# A nanobody against a phage gp6-like head-tail connector protein

The target was a phage gp6-like head-tail connector protein, with the sequence: MLVSTDLAKGFLRVDEDAGEDAVIEELLMAAEQVVIGYLNRPVFESQAALDAAIQAGTAGDDPMVSNAAIRAAILKVCGEIYKNREDTAQSQSPVSLDFRRLVWAYRRFNGV

The starting binder was a nanobody, with the sequence: QVQLVESGGALVQPGGSLRLSCAASGFTLRTAFMRWYRQAPGKEREWVAGMTGSYGLASYEDSVKGRFTISRDDARNTVYLQMNSLKPEDTAVYYCNVLGSGSYWGQGTQVTVSS

The two are predicted to dock like this:
């Protein structure tokens, strides 16, 4: 996971004793997958992890190492999913204008 | 080691339906972003649909929206693409992909829509 559950709980302002760790972890995993899907490229948590994947031939095309912008985008998406789960309305697009401004430069397009 | 095996590609008539399967091994679907792509002869590979492994958020390319449905069976570690109201323009090799800390592709399955 590119963002820790503890960091996500701090961002969401969830009480540490609330018993929501499993739900937050699930939503955080979904948020990470949304961001990586938007970037259309593999994302690694560290340079060491990326180097190991390159060595193993499993890195894929145009891989990158996570950074503060990517982690902020993950938290933003996690917050949107978390907020919407209480409203009973399911958003089909957790990708906002602010999200796009944050990570557009890292995005890759199909065709390569 | 991660493997993806697509199946279910066939020759169908326009207006027909087809269900593609992508059997995954070497990882659990909940941990990955799963995608369907397709490539028609002489064209670039294009994104068709995607689904988060966790929470199950799905999205679709505009031209297939309302006709195609991505789904999964966690017990069988398998992703599906239900394709309805097929058109000749849907003729392509369809690929399953997993994206995360790496990118993995299946071998593809041929879908042909013609009279």
């Amino acid at each position: 996971m590119l963002v820790s559950t503890d960091l996500a709980k701090g961002f969401l302002r969830v009480d540490e004793d609330a018993g929501e760790d499993a739900v937050i972890e699930e939503l955080l995993m979904a948020a990470e997958q949304v961001v990586i899907g938007y970037l259309n490229r593999p994302v690694f948590e560290s340079q060491a992890a990326l180097d190991a994947a390159i060595q193993a031939g499993t890195a894929g095309d145009d891989p990158m190492v996570s950074n503060a912008a990517i982690r902020a985008a993950i938290l933003k998406v996690c917050g949107e999913i978390y907020k919407n789960r209480e409203d009973t309305a399911q958003s089909q697009s957790p990708v906002s204008l602010d999200f796009r401004r944050l990570v557009w430069a890292y995005r890759r397009f199909n065709g390569v | 080691q991660v493997q993806l095996v697509e199946s279910g590609g066939a020759l169908v008539q326009p207006g027909g339906s087809l269900r593609l399967s992508c059997a995954a091994s070497g990882f659990t679907l909940r941990t990955a972003f799963m995608r369907w792509y397709r490539q028609a002869p002489g064209k670039e590979r294009e994104w068709v649909a995607g689904m988060t492994g966790s929470y199950g958020l799905a999205s679709y390319e505009d031209s297939v929206k309302g006709r195609f449905t991505i789904s999964r069976d966690d017990a069988r570690n398998t992703v599906y693409l239900q394709m309805n109201s097929l058109k000749p323009e849907d003729t392509a090799v369809y690929y399953c992909n997993v994206l995360g800390s790496g990118s993995y592709w299946g071998q593809g399955t041929q879908v042909t829509v013609s009279s």

Every structure and change in binding described here came from computation, not experiment. Residues are numbered sequentially along each chain, without an antibody numbering scheme, and all substitutions were in the nanobody.

All three binding loops met the target. In CDR1, R30 formed a salt bridge with target E26, and F33 lay against target Q33 and G37, all on a helical surface. In CDR2, T52, G53 and S54 gathered around target Q33, while Y55 and L57 reached target I81. In CDR3, L99 rested on target I36 and the loop residues N40 to P42, and G100 and S101 hydrogen-bonded to target V43. Nanobody R35 and the framework residue Y37 both hydrogen-bonded to target N40.

## G53T

G53T was expected to weaken binding. The backbone of this CDR2 glycine had hydrogen-bonded to target Q33, and a branched side chain may have crowded that approach. The mutant could not be placed reliably.

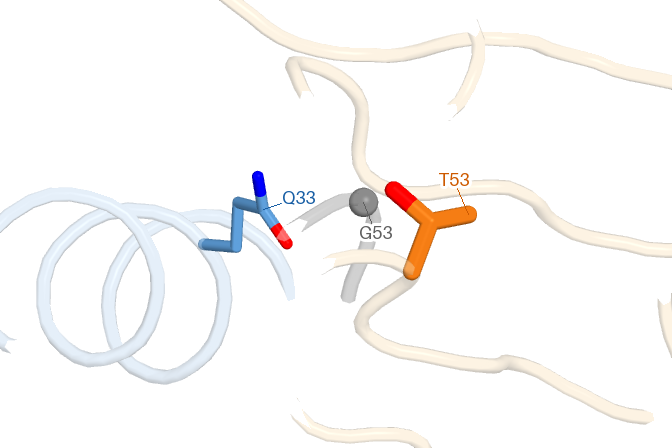
G53T beside target Q33, with the old side chain in gray, the new one in orange and the target in blue. Here and below, any dashes link polar atoms that lie close in one sampled model; the text follows the consensus of the predictions, so the two can differ.

## L99Q

Due to L99Q, the predicted interaction was severely undermined. The CDR3 leucine had nestled against target I36, N40, R41 and P42. Glutamine's placement was uncertain, but its polar amide probably suited this patch less than a hydrocarbon did.

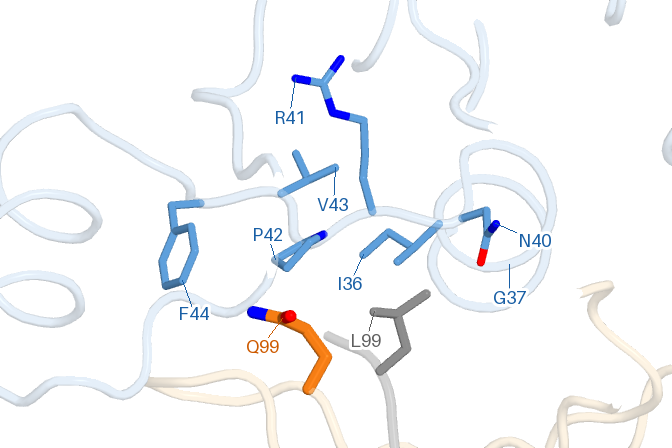
L99Q with target I36, G37 and N40 to F44.

## R35H

According to the structural model, R35H greatly decreased binding. The CDR1 arginine had hydrogen-bonded to target N40. Histidine may have been too short to reach it, although no dependable structure emerged to show this.

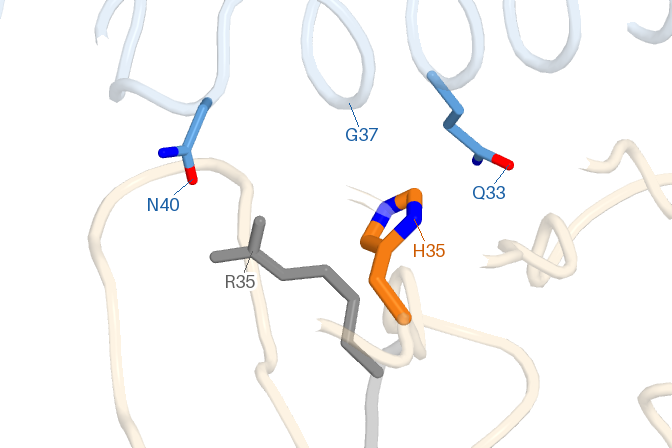
R35H with target Q33, G37 and N40.

## M34L/S103N

The predicted outcome of M34L/S103N was a more stable complex, and this mutant became the parent sequence, the base for further substitutions. CDR1 position 34 had no persistent target contact before or after. In CDR3, S103 had grazed target P42, T58, A59 and G60, whereas asparagine grazed only P42.

Elsewhere, nanobody T52 gained packing against target A30, and Y55 against target E26, while R30 lost its salt bridge. The loops may have settled differently, but neither substitution could be credited alone.

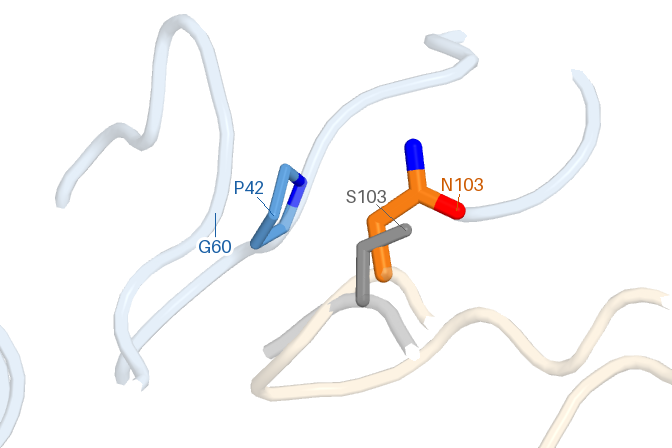
S103N with target P42 and G60.

## L57S

L57S was expected to weaken binding sharply. The CDR2 leucine had leaned on target I81, and the mutant had no well-defined bound position. Small, polar serine probably could not replace that hydrophobic contact.

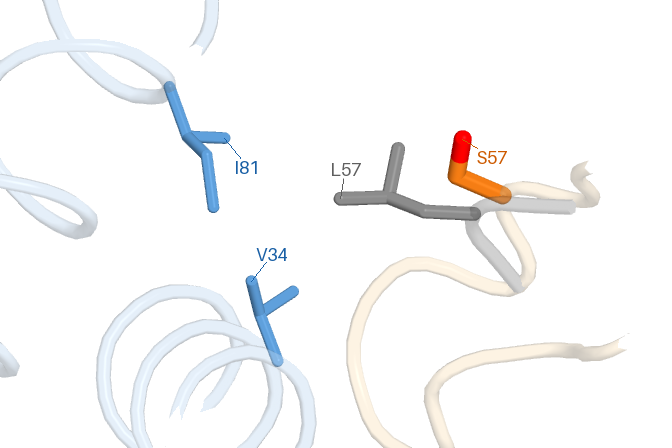
L57S laid onto the earlier design's pose, with target V34 and I81.

## R30G/S101H

Due to R30G/S101H, the modelled interaction was badly undermined. Nanobody R30 had lain against target M29 and made a backbone hydrogen bond to Q33, while S101 had touched target F44. The new contacts were uncertain. Glycine may have loosened CDR1, or histidine may have crowded CDR3.

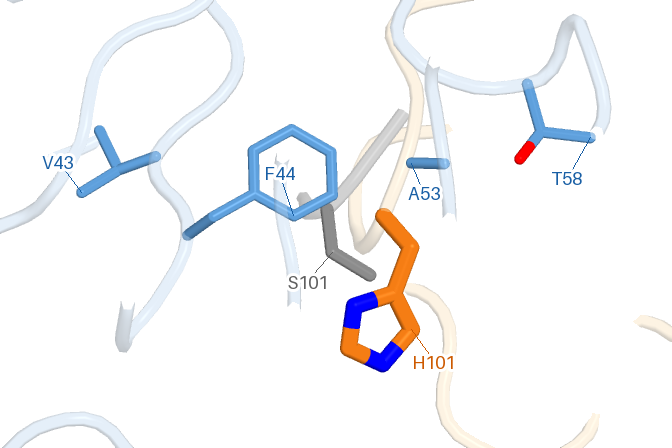
S101H with target V43, F44, A53 and T58.

## A32L

According to the structural model, A32L increased binding, and it joined the parent sequence. Alanine and leucine alike only brushed target Q33, so the contacts did not explain the gain. The larger side chain perhaps helped to support CDR1.

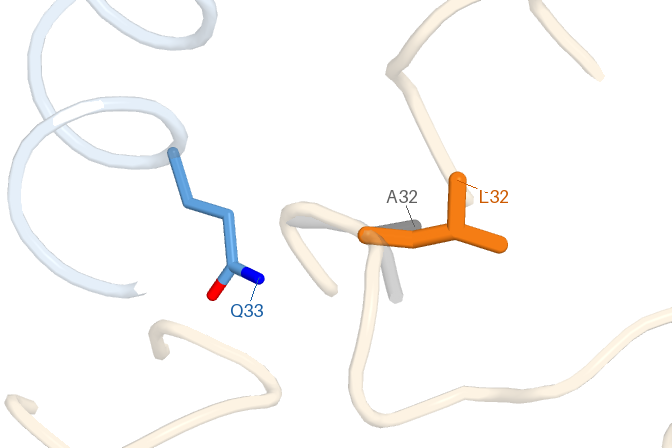
A32L beside target Q33.

## S54R

The computed outcome of S54R was a far less stable complex. This CDR2 serine had fitted against target M29 and A30, hydrogen-bonding to the backbone of E26 and, through its own backbone, to Q33. Arginine was probably too large to sit so near the helix, though its placement remained unresolved.

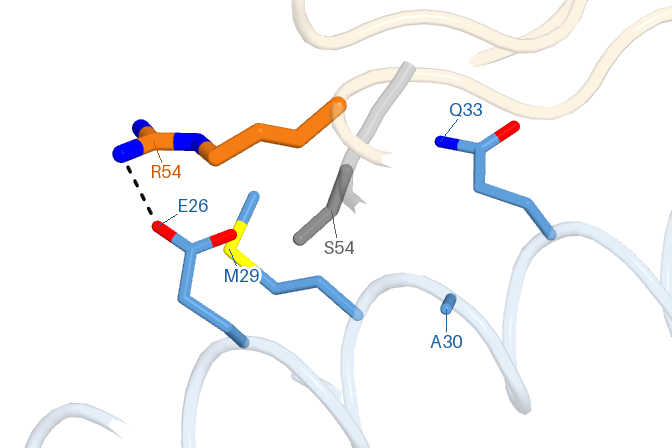
S54R with target E26, M29, A30 and Q33.

## R30K/Y55V

R30K/Y55V was expected to weaken binding greatly. Lysine kept the backbone bond to target Q33 and exchanged packing against M29 for a salt bridge with E26. Valine still touched target E26 but lost the tyrosine's contacts with L27 and I81. Nanobody S54 gained a hydrogen bond to the backbone of target A30. The new polar contacts apparently could not repay the lost packing, although the two substitutions were not separated.

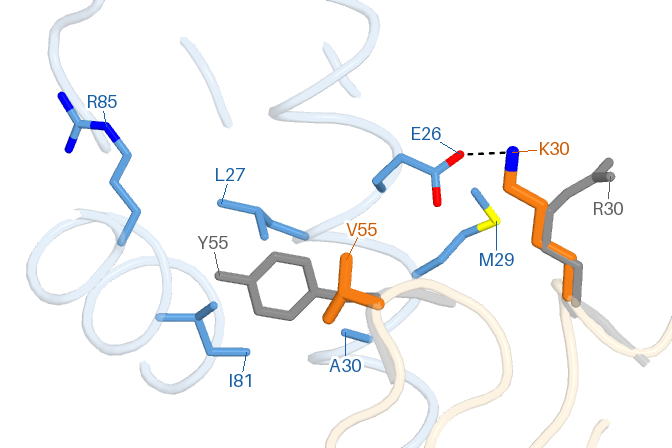
R30K/Y55V with target E26, L27, M29 and I81.

## S101T

Due to S101T, the predicted interaction was reinforced, and the substitution was carried forward. Threonine kept this CDR3 position against target F44 but gave up the hydrogen bond to the V43 backbone. Nanobody Y55 also lost a backbone bond to target E26. These losses did not account for an improvement, though the added methyl group may have fitted the aromatic ring better.

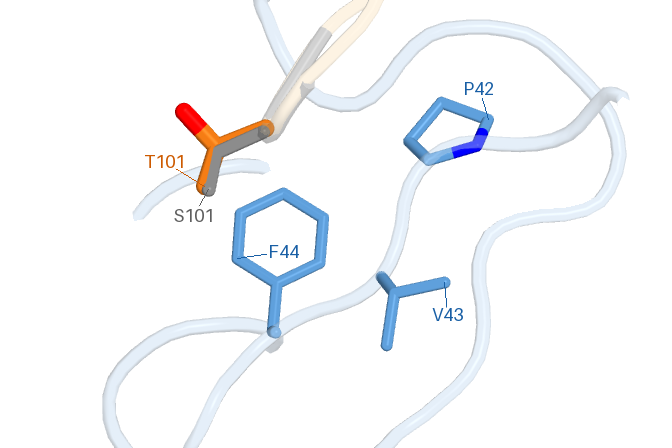
S101T with target P42, V43 and F44.

## G53L/Y55M

According to the structural model, G53L/Y55M strongly decreased binding. Nanobody G53 had bonded to target Q33, and Y55 had covered target E26, L27 and I81. With no trustworthy arrangement for the mutant, added bulk at 53 and loss of the ring at 55 were both plausible causes.

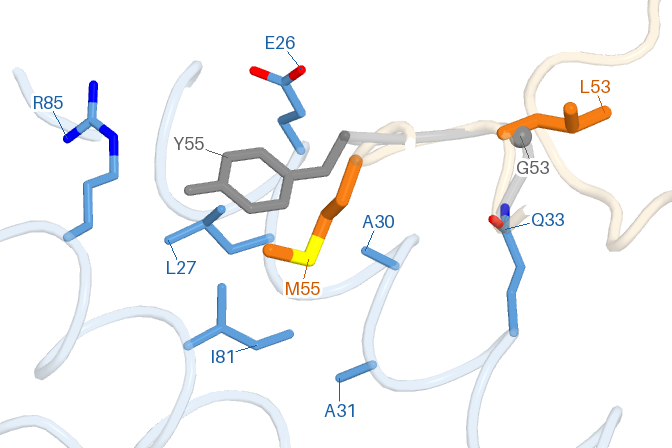
G53L/Y55M laid onto the earlier design's pose, with target E26, L27, Q33 and I81.

## G53P/G100D

The predicted outcome of G53P/G100D was a severely destabilized complex. Both glycines had made backbone hydrogen bonds, G53 to target Q33 and G100 to target V43. Proline lacks an amide hydrogen and stiffens the chain, while aspartate adds bulk and charge. Either might have disrupted these bonds, but the mutant's geometry was uncertain.

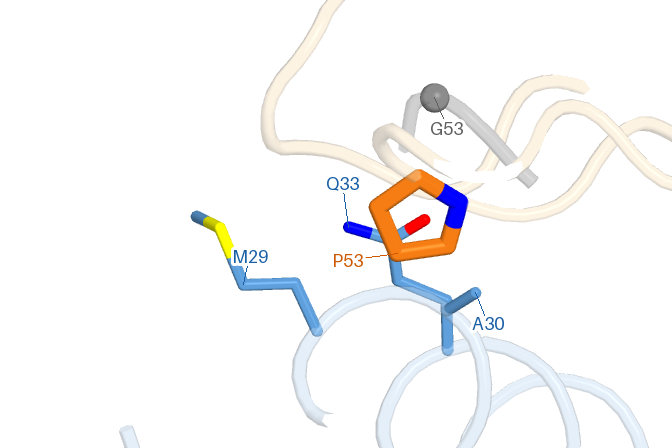
G53P laid onto the earlier design's pose, with target M29, A30 and Q33.

## G53Y

G53Y was expected to weaken binding. Tyrosine retained the backbone bond to target Q33, but nanobody R30 and T31 lost theirs, and S54 lost its bond to the target E26 backbone. New contacts joined nanobody R45, T52 and S54 to target V112, V34 and Q33, respectively. Accommodating the ring seemed to cost the surrounding hydrogen-bond network.

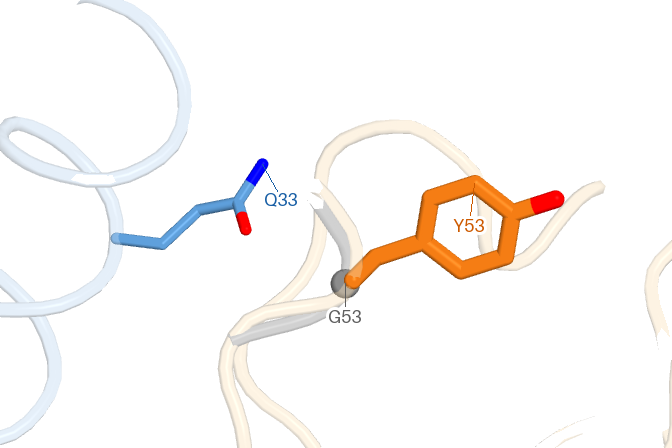
G53Y beside target Q33.

## Y104T

With Y104T, the modelled interaction was essentially undisturbed, and the parent sequence was retained. The CDR3 tyrosine had hydrogen-bonded to the backbone of target T58, whereas threonine made no lasting contact. That bond therefore appeared to contribute little.

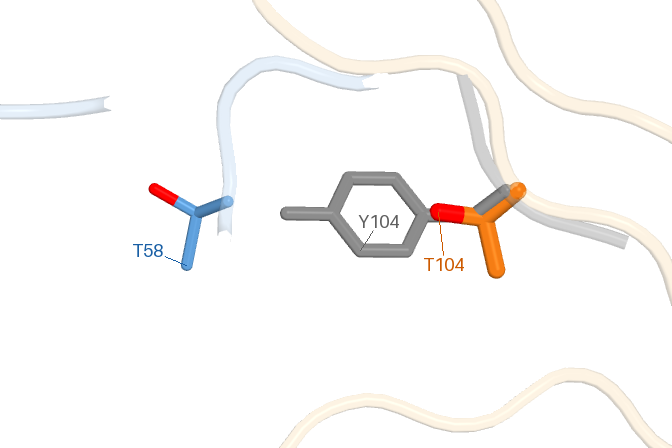
Y104T beside target T58.

## T52N/T101F

According to the structural model, T52N/T101F decreased binding drastically. Nanobody T52 had sat against target A30 and Q33, and T101 against target F44. No clear binding mode emerged. Asparagine's greater polarity or phenylalanine's bulk could have spoiled a close fit.

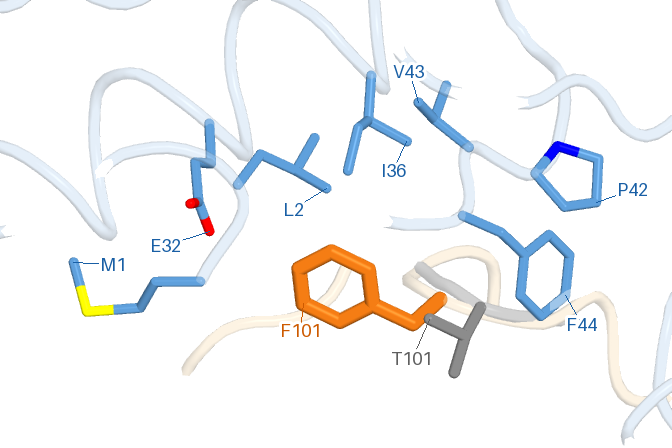
T101F with target I36, P42, V43 and F44.

## T52L

The computed outcome of T52L was a much less stable complex. Leucine's contacts could not be assigned, but the space against target A30 and Q33 seemed to suit the compact threonine of CDR2 better than a larger, more hydrophobic side chain.

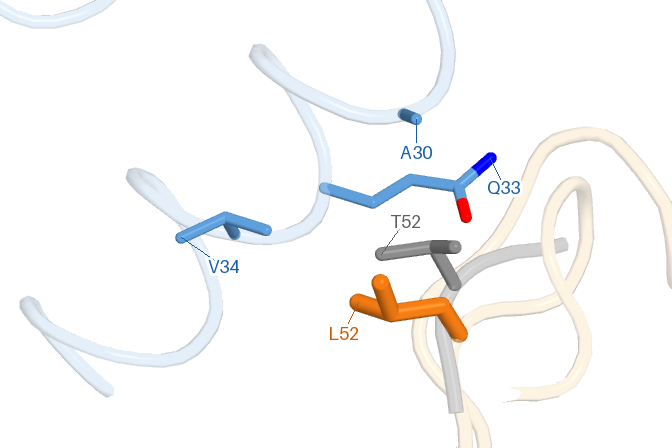
T52L with target A30, Q33 and V34.

## Y55I/L99R

Y55I/L99R was expected to weaken binding severely. It replaced both the ring lying on target E26, L27 and I81 and the leucine lying on target I36 and N40 to P42. The mutant could not be positioned with confidence. Shorter reach at 55 or a partly buried charge at 99 may have been responsible.

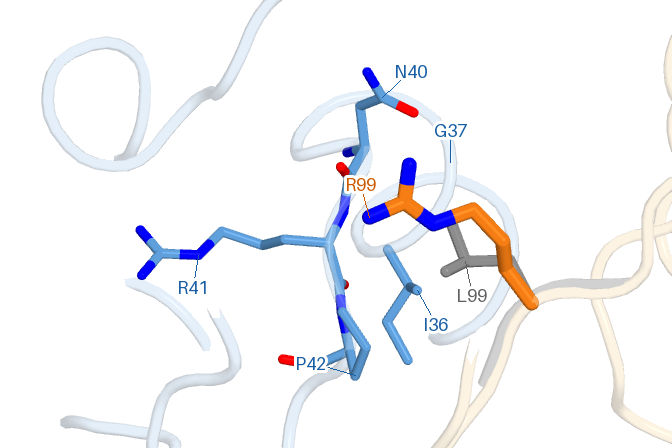
L99R laid onto the earlier design's pose, with target I36, G37 and N40 to P42.

## L32D/F33Y

Due to L32D/F33Y, the predicted interaction was undermined. Nanobody position 32 still skimmed target Q33, and the ring at 33 still lay on target Q33 and G37, so the contacts offered no explanation. The added polar groups may have been costly to accommodate in CDR1.

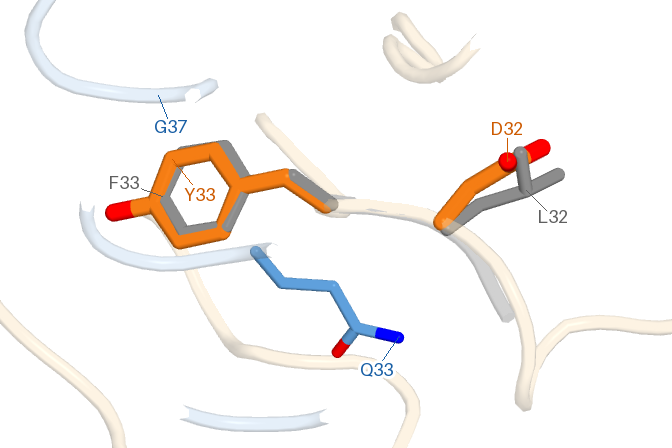
L32D/F33Y with target Q33 and G37.

## L32I

According to the structural model, L32I greatly decreased binding. Both isomers made only glancing contact with target Q33. Nanobody S54 and Y55 gained hydrogen bonds to target E26, while T31 lost its bond to target Q33 and Y104 its bond to target T58. Branching nearer the backbone may have reshaped CDR1, though these exchanges hardly explained so large a loss.

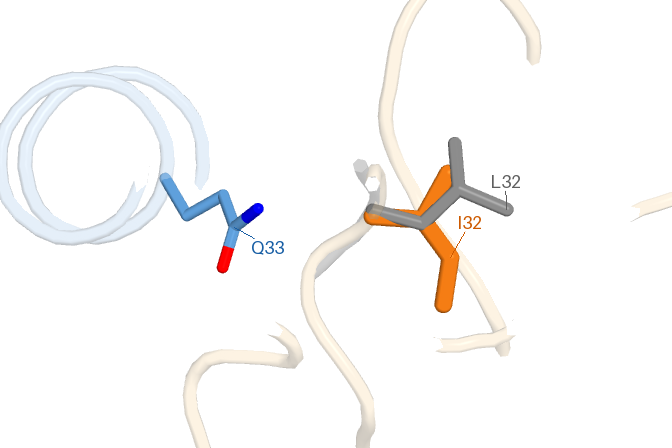
L32I beside target Q33.

## The final design and what the target favored

The best design carried A32L/M34L/S101T/S103N and was predicted to bind far better than the starting nanobody. Its sequence was: QVQLVESGGALVQPGGSLRLSCAASGFTLRTLFLRWYRQAPGKEREWVAGMTGSYGLASYEDSVKGRFTISRDDARNTVYLQMNSLKPEDTAVYYCNVLGTGNYWGQGTQVTVSS

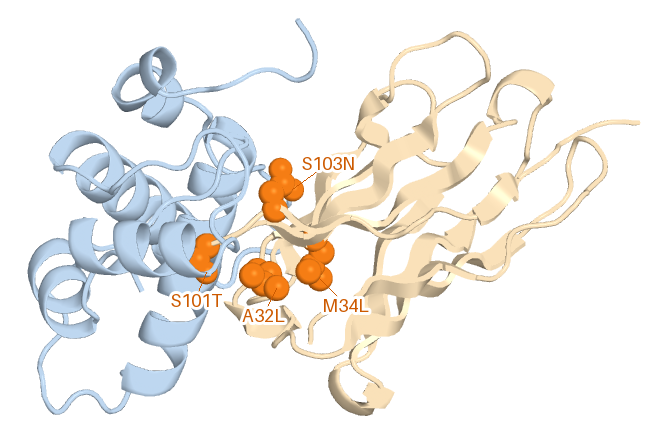
The final complex, with the target in pale blue, the nanobody in pale orange and the side chains that differ from the start as orange spheres.

Along the target helix, the predictions favored compact CDR2 residues: threonine at 52, glycine at 53 and serine at 54. The backbones of nanobody residues 30, 31, 53 and 54 converged on target Q33, with F33 alongside. Larger side chains, aromatic at 55 and aliphatic at 57, covered target I81.

At the target loop, the predictions favored arginine at nanobody position 35 to reach N40, leucine at 99 beside I36 and P42, and threonine at 101 against F44, with G100 pairing with the V43 backbone. At the margins, leucine was preferred at 32 and M34L/S103N helped as a pair, while the tyrosine at 104 appeared dispensable.

The predictions argued against enlarging residues 52 to 54, making 57 or 99 polar, shortening 35, or putting isoleucine at 32. On the whole, they favored close fit and preserved packing over additional polar contacts.